A minibinder against an ACT domain-containing protein from Pedobacter

The starting design was an 84-residue helical minibinder that laid its first and fourth helices against the strands and loops of its target, an ACT domain-containing protein from Pedobacter. All structures and binding effects described here were predicted by computation, and none was measured.

Target sequence: MSRYITIISTIIESGSDTGLIALAAAGLQDISEWSIDLEDCDKVIRIVSAKDISNEFCEKLALFGIKASVMQIFDDRYHLM

Starting design: SEEEARRRIYRTLFALGVAPPGMDETQAARGREEVVQALLSEPKPPKDLTPDEILEVLNRSRFAAGLSEEERRRIAEAIAAVLA

In silico complex, binder last:
Amino acid sequence: MSRYITIISTIIESGSDTGLIALAAAGLQDISEWSIDLEDCDKVIRIVSAKDISNEFCEKLALFGIKASVMQIFDDRYHLM
Amino acid sequence: SEEEARRRIYRTLFALGVAPPGMDETQAARGREEVVQALLSEPKPPKDLTPDEILEVLNRSRFAAGLSEEERRRIAEAIAAVLA
Repeated sequence: MSRYITIISTIIESGSDTGLIALAAAGLQDISEWSIDLEDCDKVIRIVSAKDISNEFCEKLALFGIKASVMQIFDDRYHLM
Repeated sequence: SEEEARRRIYRTLFALGVAPPGMDETQAARGREEVVQALLSEPKPPKDLTPDEILEVLNRSRFAAGLSEEERRRIAEAIAAVLA
């Protein structure tokens, strides 16, 4: 069973946009968990998913006016993609 | 730069989610930082760190103590890859 871990940088204010991030994550069927490091200067989001949803997630954030970019994607064996 | 290497190491540890069960996020963040500092204290540039050298740091760390040997090695390989 495939498992991807995606790291995304964002431009958000601390705490205020997390509801929109939760909505974006809920809108994608393949996400099993997500978290955000609000202390990171880039407000890094970690997403665990069954498919590579990196582009779809960033597109949903863009619809909410949240600029985001994919930093890294790891597969289930911790290989950089 | 050293700051760039620090961020790459820390984010890799954050991404791979390896804290033992029962460790809260404050403890996990502290553990990740301890591994980062140990790696940056090596007497060579971070880009020259080998998976075996990184693995030795992980093996000494409390952060990775709950991980299997195979998991520690794969994380060490991932860290080496992001630093290269």

On binder helix 1, Arg11 paired with an acidic target loop, Phe14 lay across the neighboring strands, and Ala15 and Leu16 met a hydrophobic patch formed by target Ile7, Phe74 and Tyr78. Helix 4 brought Ile75 against target Tyr78 and Val82 against target Leu80. Substitutions always refer to the binder, and each variant was made from and compared with the working design, the best found up to that point.

The first variant was Ile9→Leu/Asp52→Glu/Leu58→Phe/Arg74→Ser. Of the original residues, only Arg74 had steady contacts, resting on target Tyr78 and the like-charged Arg77. Predicted affinity fell, and the binder could not be placed reliably. Any relief of charge repulsion may have been outweighed by lost packing or a disturbed fold, but the four changes could not be separated.

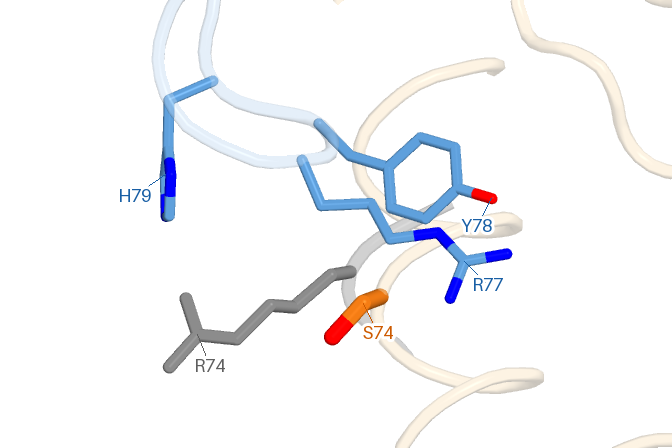
Arg74→Ser near target Arg77, Tyr78 and His79, with the old side chain gray, the new one orange and target residues blue. These views use one predicted model apiece and draw its polar contacts as dashes; a bond that most other predictions lack is treated as absent in the text.

Arg11→Met/Ala81→Ser replaced an arginine that formed salt bridges with target Asp40 and Asp42 and leaned on Val44 and Met71, along with an alanine that grazed target Leu80. Predicted affinity held level. Met11 kept only the Met71 contact and Ser81 had no steady partner, but binder Arg7 took over both salt bridges, which may have compensated.

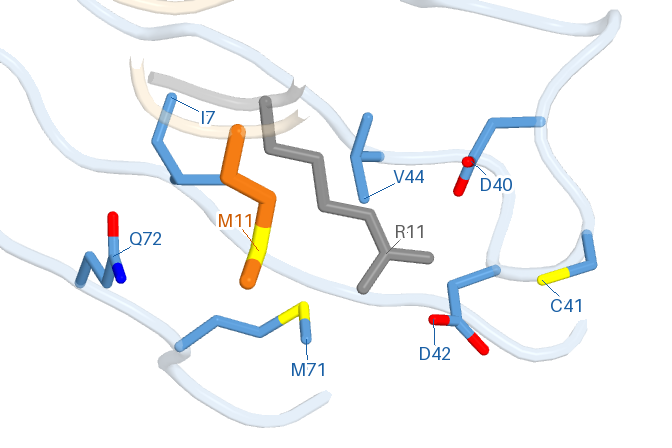
Arg11→Met beside target Asp40, Asp42, Val44 and Met71.

In Arg7→Lys/Thr12→Gln/Phe14→Glu/Gly17→Asp, the main contact residue was Phe14, which covered target Ile36, Asp37, Val44 and Arg46; the other three touched the target only lightly. The variant underperformed in silico and had no dependable binding geometry. Trading an aromatic ring for a carboxylate beside target Asp37 was a plausible cause, though it was not tested alone.

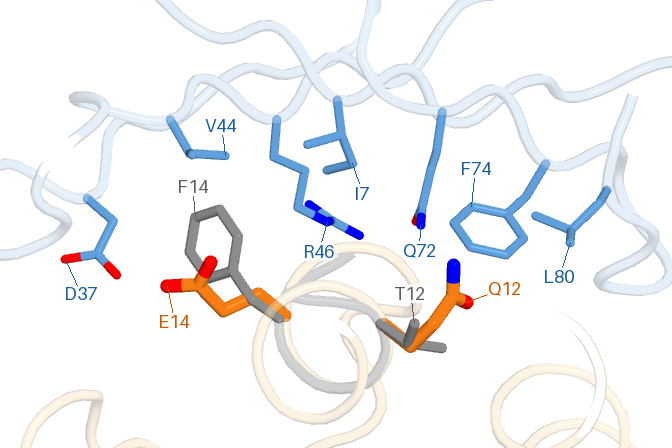
Phe14→Glu and Thr12→Gln, overlaid on the earlier design's pose, near target Asp37, Val44, Arg46 and Gln72.

Arg11→His altered only the arginine bridging target Asp40 and Asp42. The variant performed about as well in silico as the working design. Histidine hydrogen-bonded to both aspartates and retained the contacts with target Val44 and Met71, while binder Arg7 paired with Asp42. The acidic loop apparently did not need an arginine at this particular position.

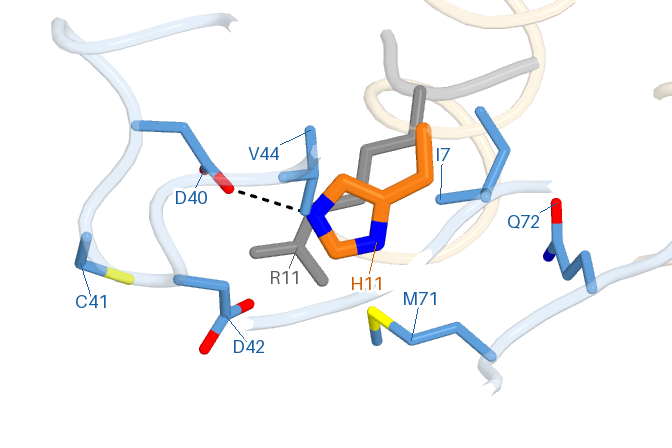
Arg11→His among target Asp40, Asp42, Val44 and Met71.

Gly17→Pro changed a residue in the loop after helix 1 that brushed target Arg46. It was expected to reduce affinity, and the modelled placement became uncertain. Glycine allows backbone angles closed to other residues, so the turn may depend on it, which would also fit the earlier variant containing Asp17.

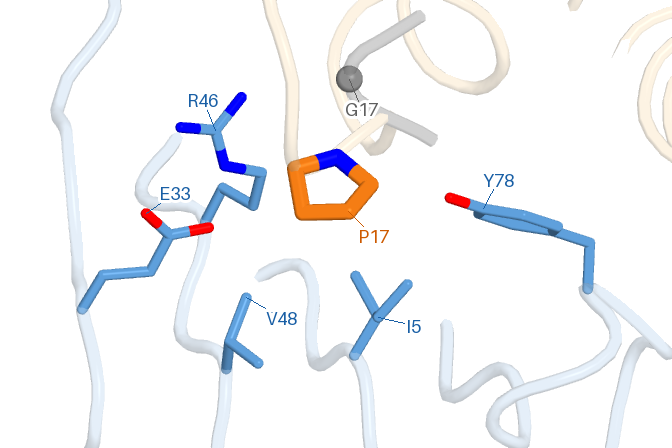
Gly17→Pro near target Ile5, Arg46 and Tyr78.

Arg11→His/Phe14→Tyr/Ile75→Leu/Ala81→Glu changed the two principal contacts of helix 1, together with the residues facing target Tyr78 and Leu80. Predicted affinity rose, and this became the working design. Tyr14 preserved most of the ring's packing and added a hydrogen bond to target Ser35, while His11 bonded to Asp40. Glu81 settled against target Leu80, although Leu75 only skimmed Tyr78. The new tyrosine hydroxyl offered a likely explanation, but its share was not isolated.

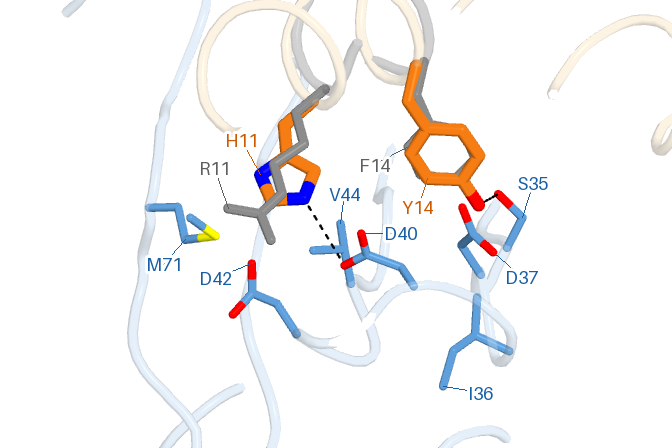
Phe14→Tyr and Arg11→His with target Ser35, Asp37, Asp40 and Asp42.

Tyr10→Arg replaced a helix 1 residue with only glancing contacts to target Asp37 and Asp40. The variant outperformed the working design in silico and succeeded it. Arg10 formed salt bridges with target Asp40 and Asp42, and binder Arg32 gained one with Asp37. His11 gave up its bond to Asp40 but reached target Ile7. A long cationic side chain seemed to suit this cluster of carboxylates better than an aromatic ring.

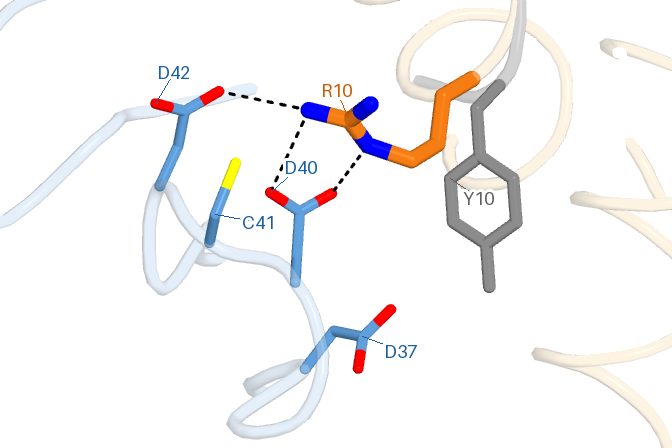
Tyr10→Arg facing target Asp37, Asp40 and Asp42.

Next came Thr26→Ala/Leu67→Met. Thr26, in helix 2, hydrogen-bonded to target Glu39, whereas the loop residue Leu67 had no steady contact. The pair was expected to enhance affinity and was carried forward. Neither new residue engaged the target consistently, but backbone hydrogen bonds appeared linking binder Arg8 and Thr12 with target Gln72, and binder Glu81 with target Leu80. The benefit may have been indirect, since the local contacts did not explain it.

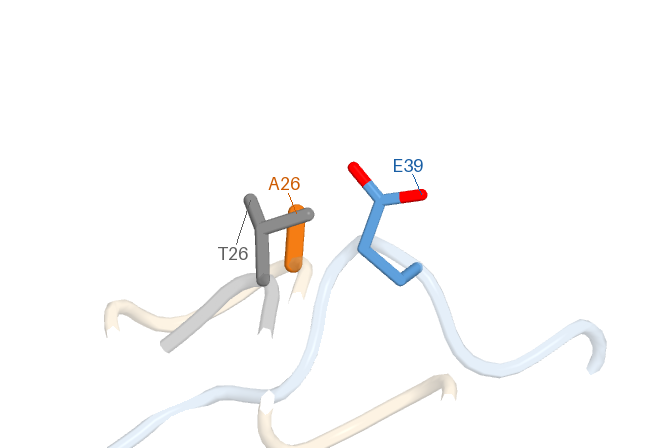
Thr26→Ala opposite target Glu39.

Ala78→Lys lengthened a helix 4 side chain that lay just within reach of target Phe74 and Tyr78. Predicted affinity dropped. Lysine rested on Phe74, but binder Leu16 and Arg74 both lost target Tyr78, and the backbone bond between binder Thr12 and target Gln72 disappeared. The extra bulk probably crowded neighboring contacts apart.

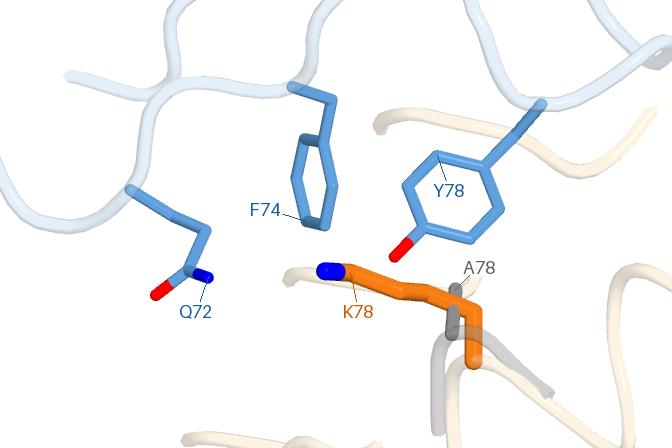
Ala78→Lys near target Gln72, Phe74 and Tyr78.

With Arg10→Trp, an indole took the place of the arginine paired with target Asp40 and Asp42. Predicted affinity fell sharply. Tryptophan hydrogen-bonded to target Asp37, but both salt bridges were gone, as were that of binder Arg32 and the backbone bonds to target Gln72. One neutral hydrogen bond appeared a poor substitute for charge pairing.

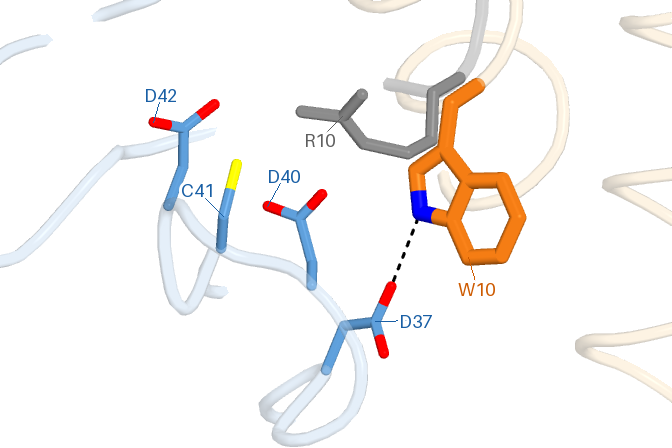
Arg10→Trp beside target Asp37, Asp40 and Asp42.

Arg8→Gln/Val18→Pro involved one residue with a backbone hydrogen bond to target Gln72 and a loop residue with no regular partner. This variant underperformed in silico. Gln8 kept the bond, Pro18 made no steady contact, and binder Glu81 lost its hydrogen bond to target Leu80. These small differences left the cause unclear.

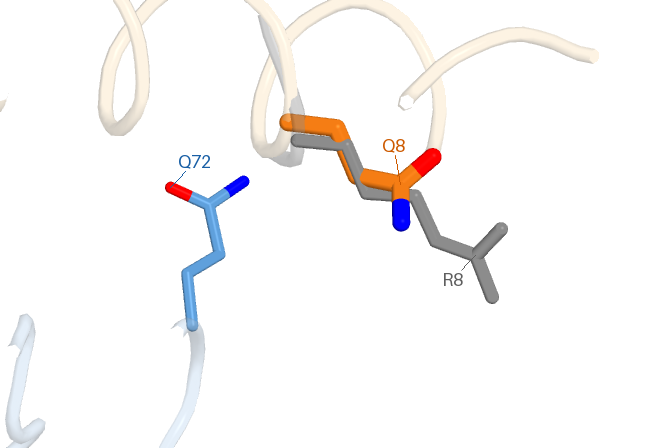
Arg8→Gln next to target Gln72.

In helix 4, Glu71→His/Leu75→Ile replaced a glutamate with no lasting target contact and a leucine at the fringe of target Tyr78. Predicted affinity was essentially unchanged, so the working design stayed. Both new residues lay against Tyr78, and His71 also hydrogen-bonded to it, showing that added contacts did not guarantee a computed gain.

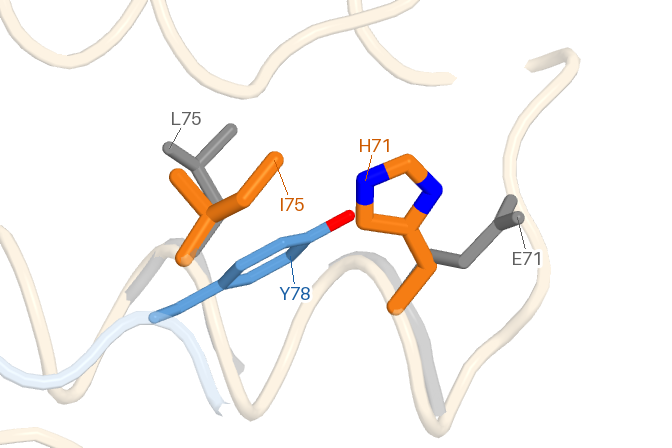
Glu71→His and Leu75→Ile around target Tyr78.

His11→Arg/Tyr14→Phe restored two starting residues. His11 had been touching target Ile7, Val44 and Met71 and bonding to Asp42, and Tyr14 had been bonding to target Ser35 and the backbone of Ile36 and Asp37. The reversal was expected to reduce affinity greatly. Phe14 filled the same site without those hydrogen bonds. Arg11 regained its salt bridges but missed Ile7, and binder Arg7 lost its pairing with target Asp42. Both the missing hydroxyl and competition among arginines could have contributed.

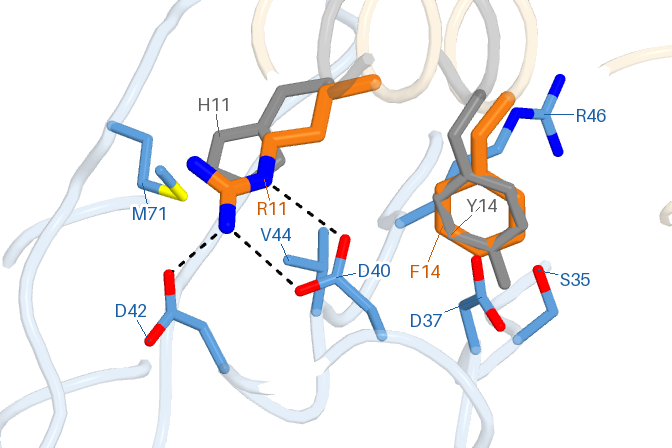
Tyr14→Phe and His11→Arg with target Ser35, Asp37, Asp40 and Asp42.

Leu16→Met/Ala78→Met acted on two residues facing target Phe74 and Tyr78, the leucine closely and the alanine loosely. The variant underperformed by a wide margin in silico. Met78 occupied the aromatic patch, while Met16 left it and merely brushed target Arg46. As with Lys78, the backbone bond between binder Thr12 and target Gln72 was lost, again suggesting that a long residue at 78 displaced better contacts.

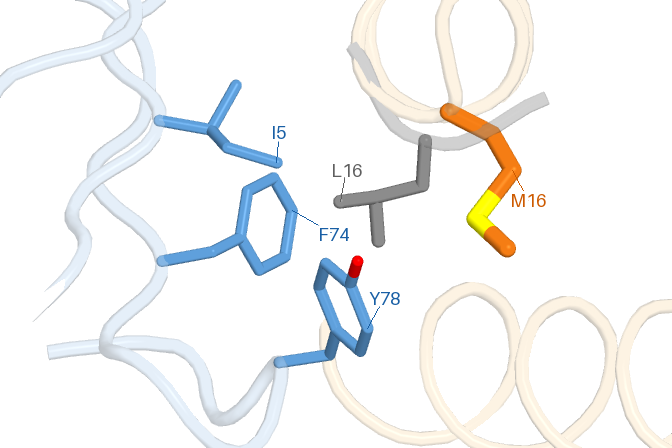
Leu16→Met near target Ile5, Phe74 and Tyr78.

Arg10→Tyr/His11→Arg moved the arginine one position along, replacing both residues that engaged target Asp42. A steep fall in predicted affinity followed. Arg11 bridged target Asp40 and Asp42, but Tyr10 only grazed Asp37, and the Arg7 salt bridge and the backbone bonds to target Gln72 were lost. Where the charge sat seemed to matter, perhaps because arginine at 10 left room for histidine to nestle in at 11.

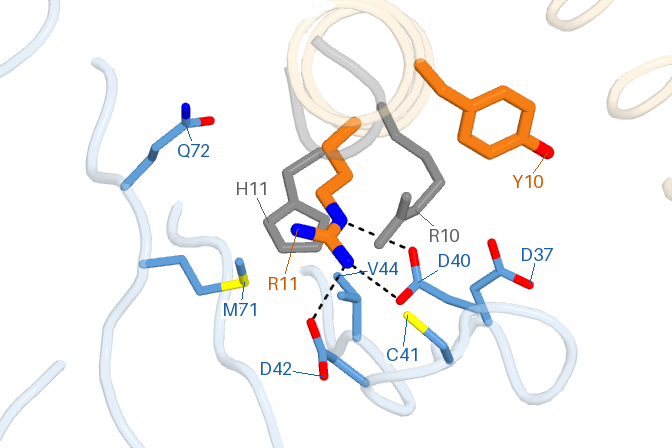
His11→Arg and Arg10→Tyr along target Asp37, Asp40 and Asp42.

Arg32→His/Ala78→Lys changed the helix 2 arginine paired with target Asp37 and the alanine near target Phe74 and Tyr78. Together they were expected to reduce affinity substantially. His32 found no stable partner, and Lys78 again lay on Phe74. The decline exceeded that with Lys78 alone, suggesting that the Arg32 salt bridge was useful.

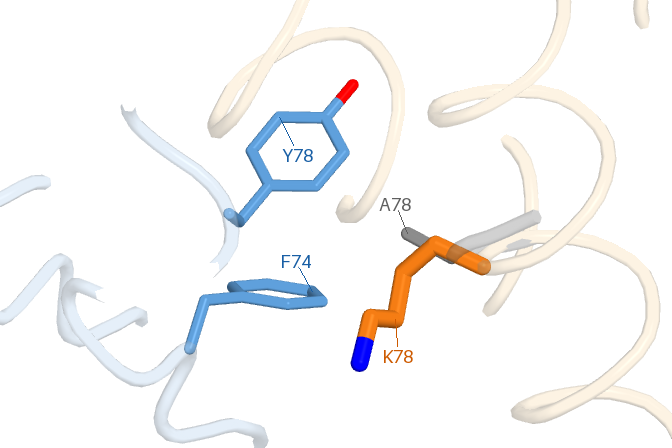
Ala78→Lys beside target Phe74 and Tyr78.

His11→Ser/Glu81→Leu removed the ring lodged among target Ile7, Asp42, Val44 and Met71, and the glutamate bonded to the backbone of target Leu80. Predicted affinity fell markedly. Ser11 reached only Met71, Leu81 touched Leu80 without a hydrogen bond, and binder Arg10 lost target Asp42. Serine was probably too small to fill the site, although the second substitution may have shared responsibility.

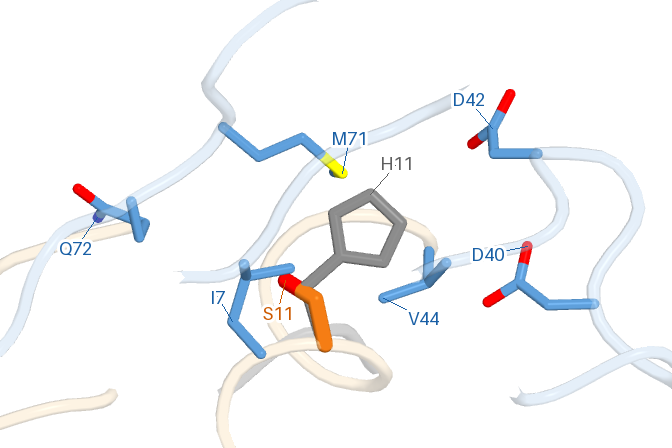
His11→Ser among target Ile7, Asp42, Val44 and Met71.

Val18→Pro/Leu75→Ile changed the uncontacted loop valine and the leucine that skimmed target Tyr78. The variant outperformed the working design in silico and was adopted. Pro18 now rested against target Arg46 and Ile75 against Tyr78, which binder Glu71 also engaged, although the hydrogen bond from Glu81 was lost. Neither substitution had been part of a gain when paired differently, so the benefit may have depended on their combination or on their earlier partners being absent.

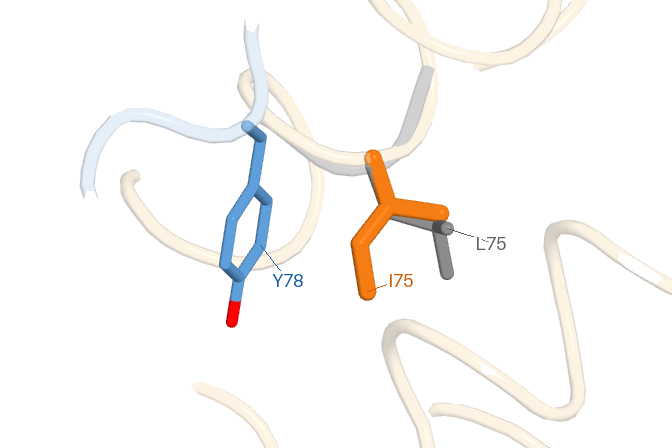
Leu75→Ile against target Tyr78.

This last variant was the best overall, with a confidently modelled interface and a predicted affinity far above that of the start. It carried Tyr10→Arg/Arg11→His/Phe14→Tyr/Val18→Pro/Thr26→Ala/Leu67→Met/Ala81→Glu, with position 75 back at isoleucine.

Final design: SEEEARRRIRHTLYALGPAPPGMDEAQAARGREEVVQALLSEPKPPKDLTPDEILEVLNRSRFAAGMSEEERRRIAEAIAEVLA

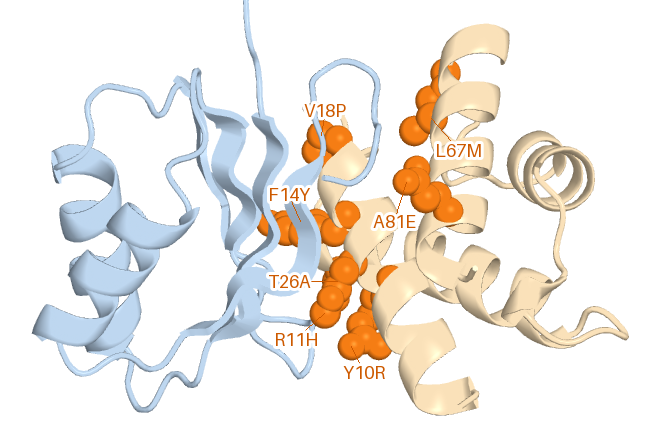
The final complex, with the target pale blue, the binder pale orange and side chains that differ from the start as orange spheres.

For this target, the predictions favored an interface carried mainly by helix 1. The acidic loop called for positive charge, with binder Arg10 at target Asp40 and Asp42, supported by Arg7 at Asp42 and Arg32 at Asp37. Beside it, the preferred residues combined packing with hydrogen bonding: His11 between target Ile7, Asp42, Val44 and Met71, and Tyr14 reaching target Ser35 and the nearby backbone. The surface formed by target Phe74, Tyr78 and Leu80 suited the nonpolar binder residues Ala15, Leu16, Ile75 and Val82, with a small alanine at 78. Backbone bonds to target Gln72 were often lost in poorer variants.

The predictions argued against an aromatic residue at binder position 10, a long side chain at 78 and proline at 17. Less certainly, because they were tested only in combinations, they also disfavored serine at 11, losing the tyrosine at 14 or the arginine at 32, and returning arginine to 11 once Arg10 was in place.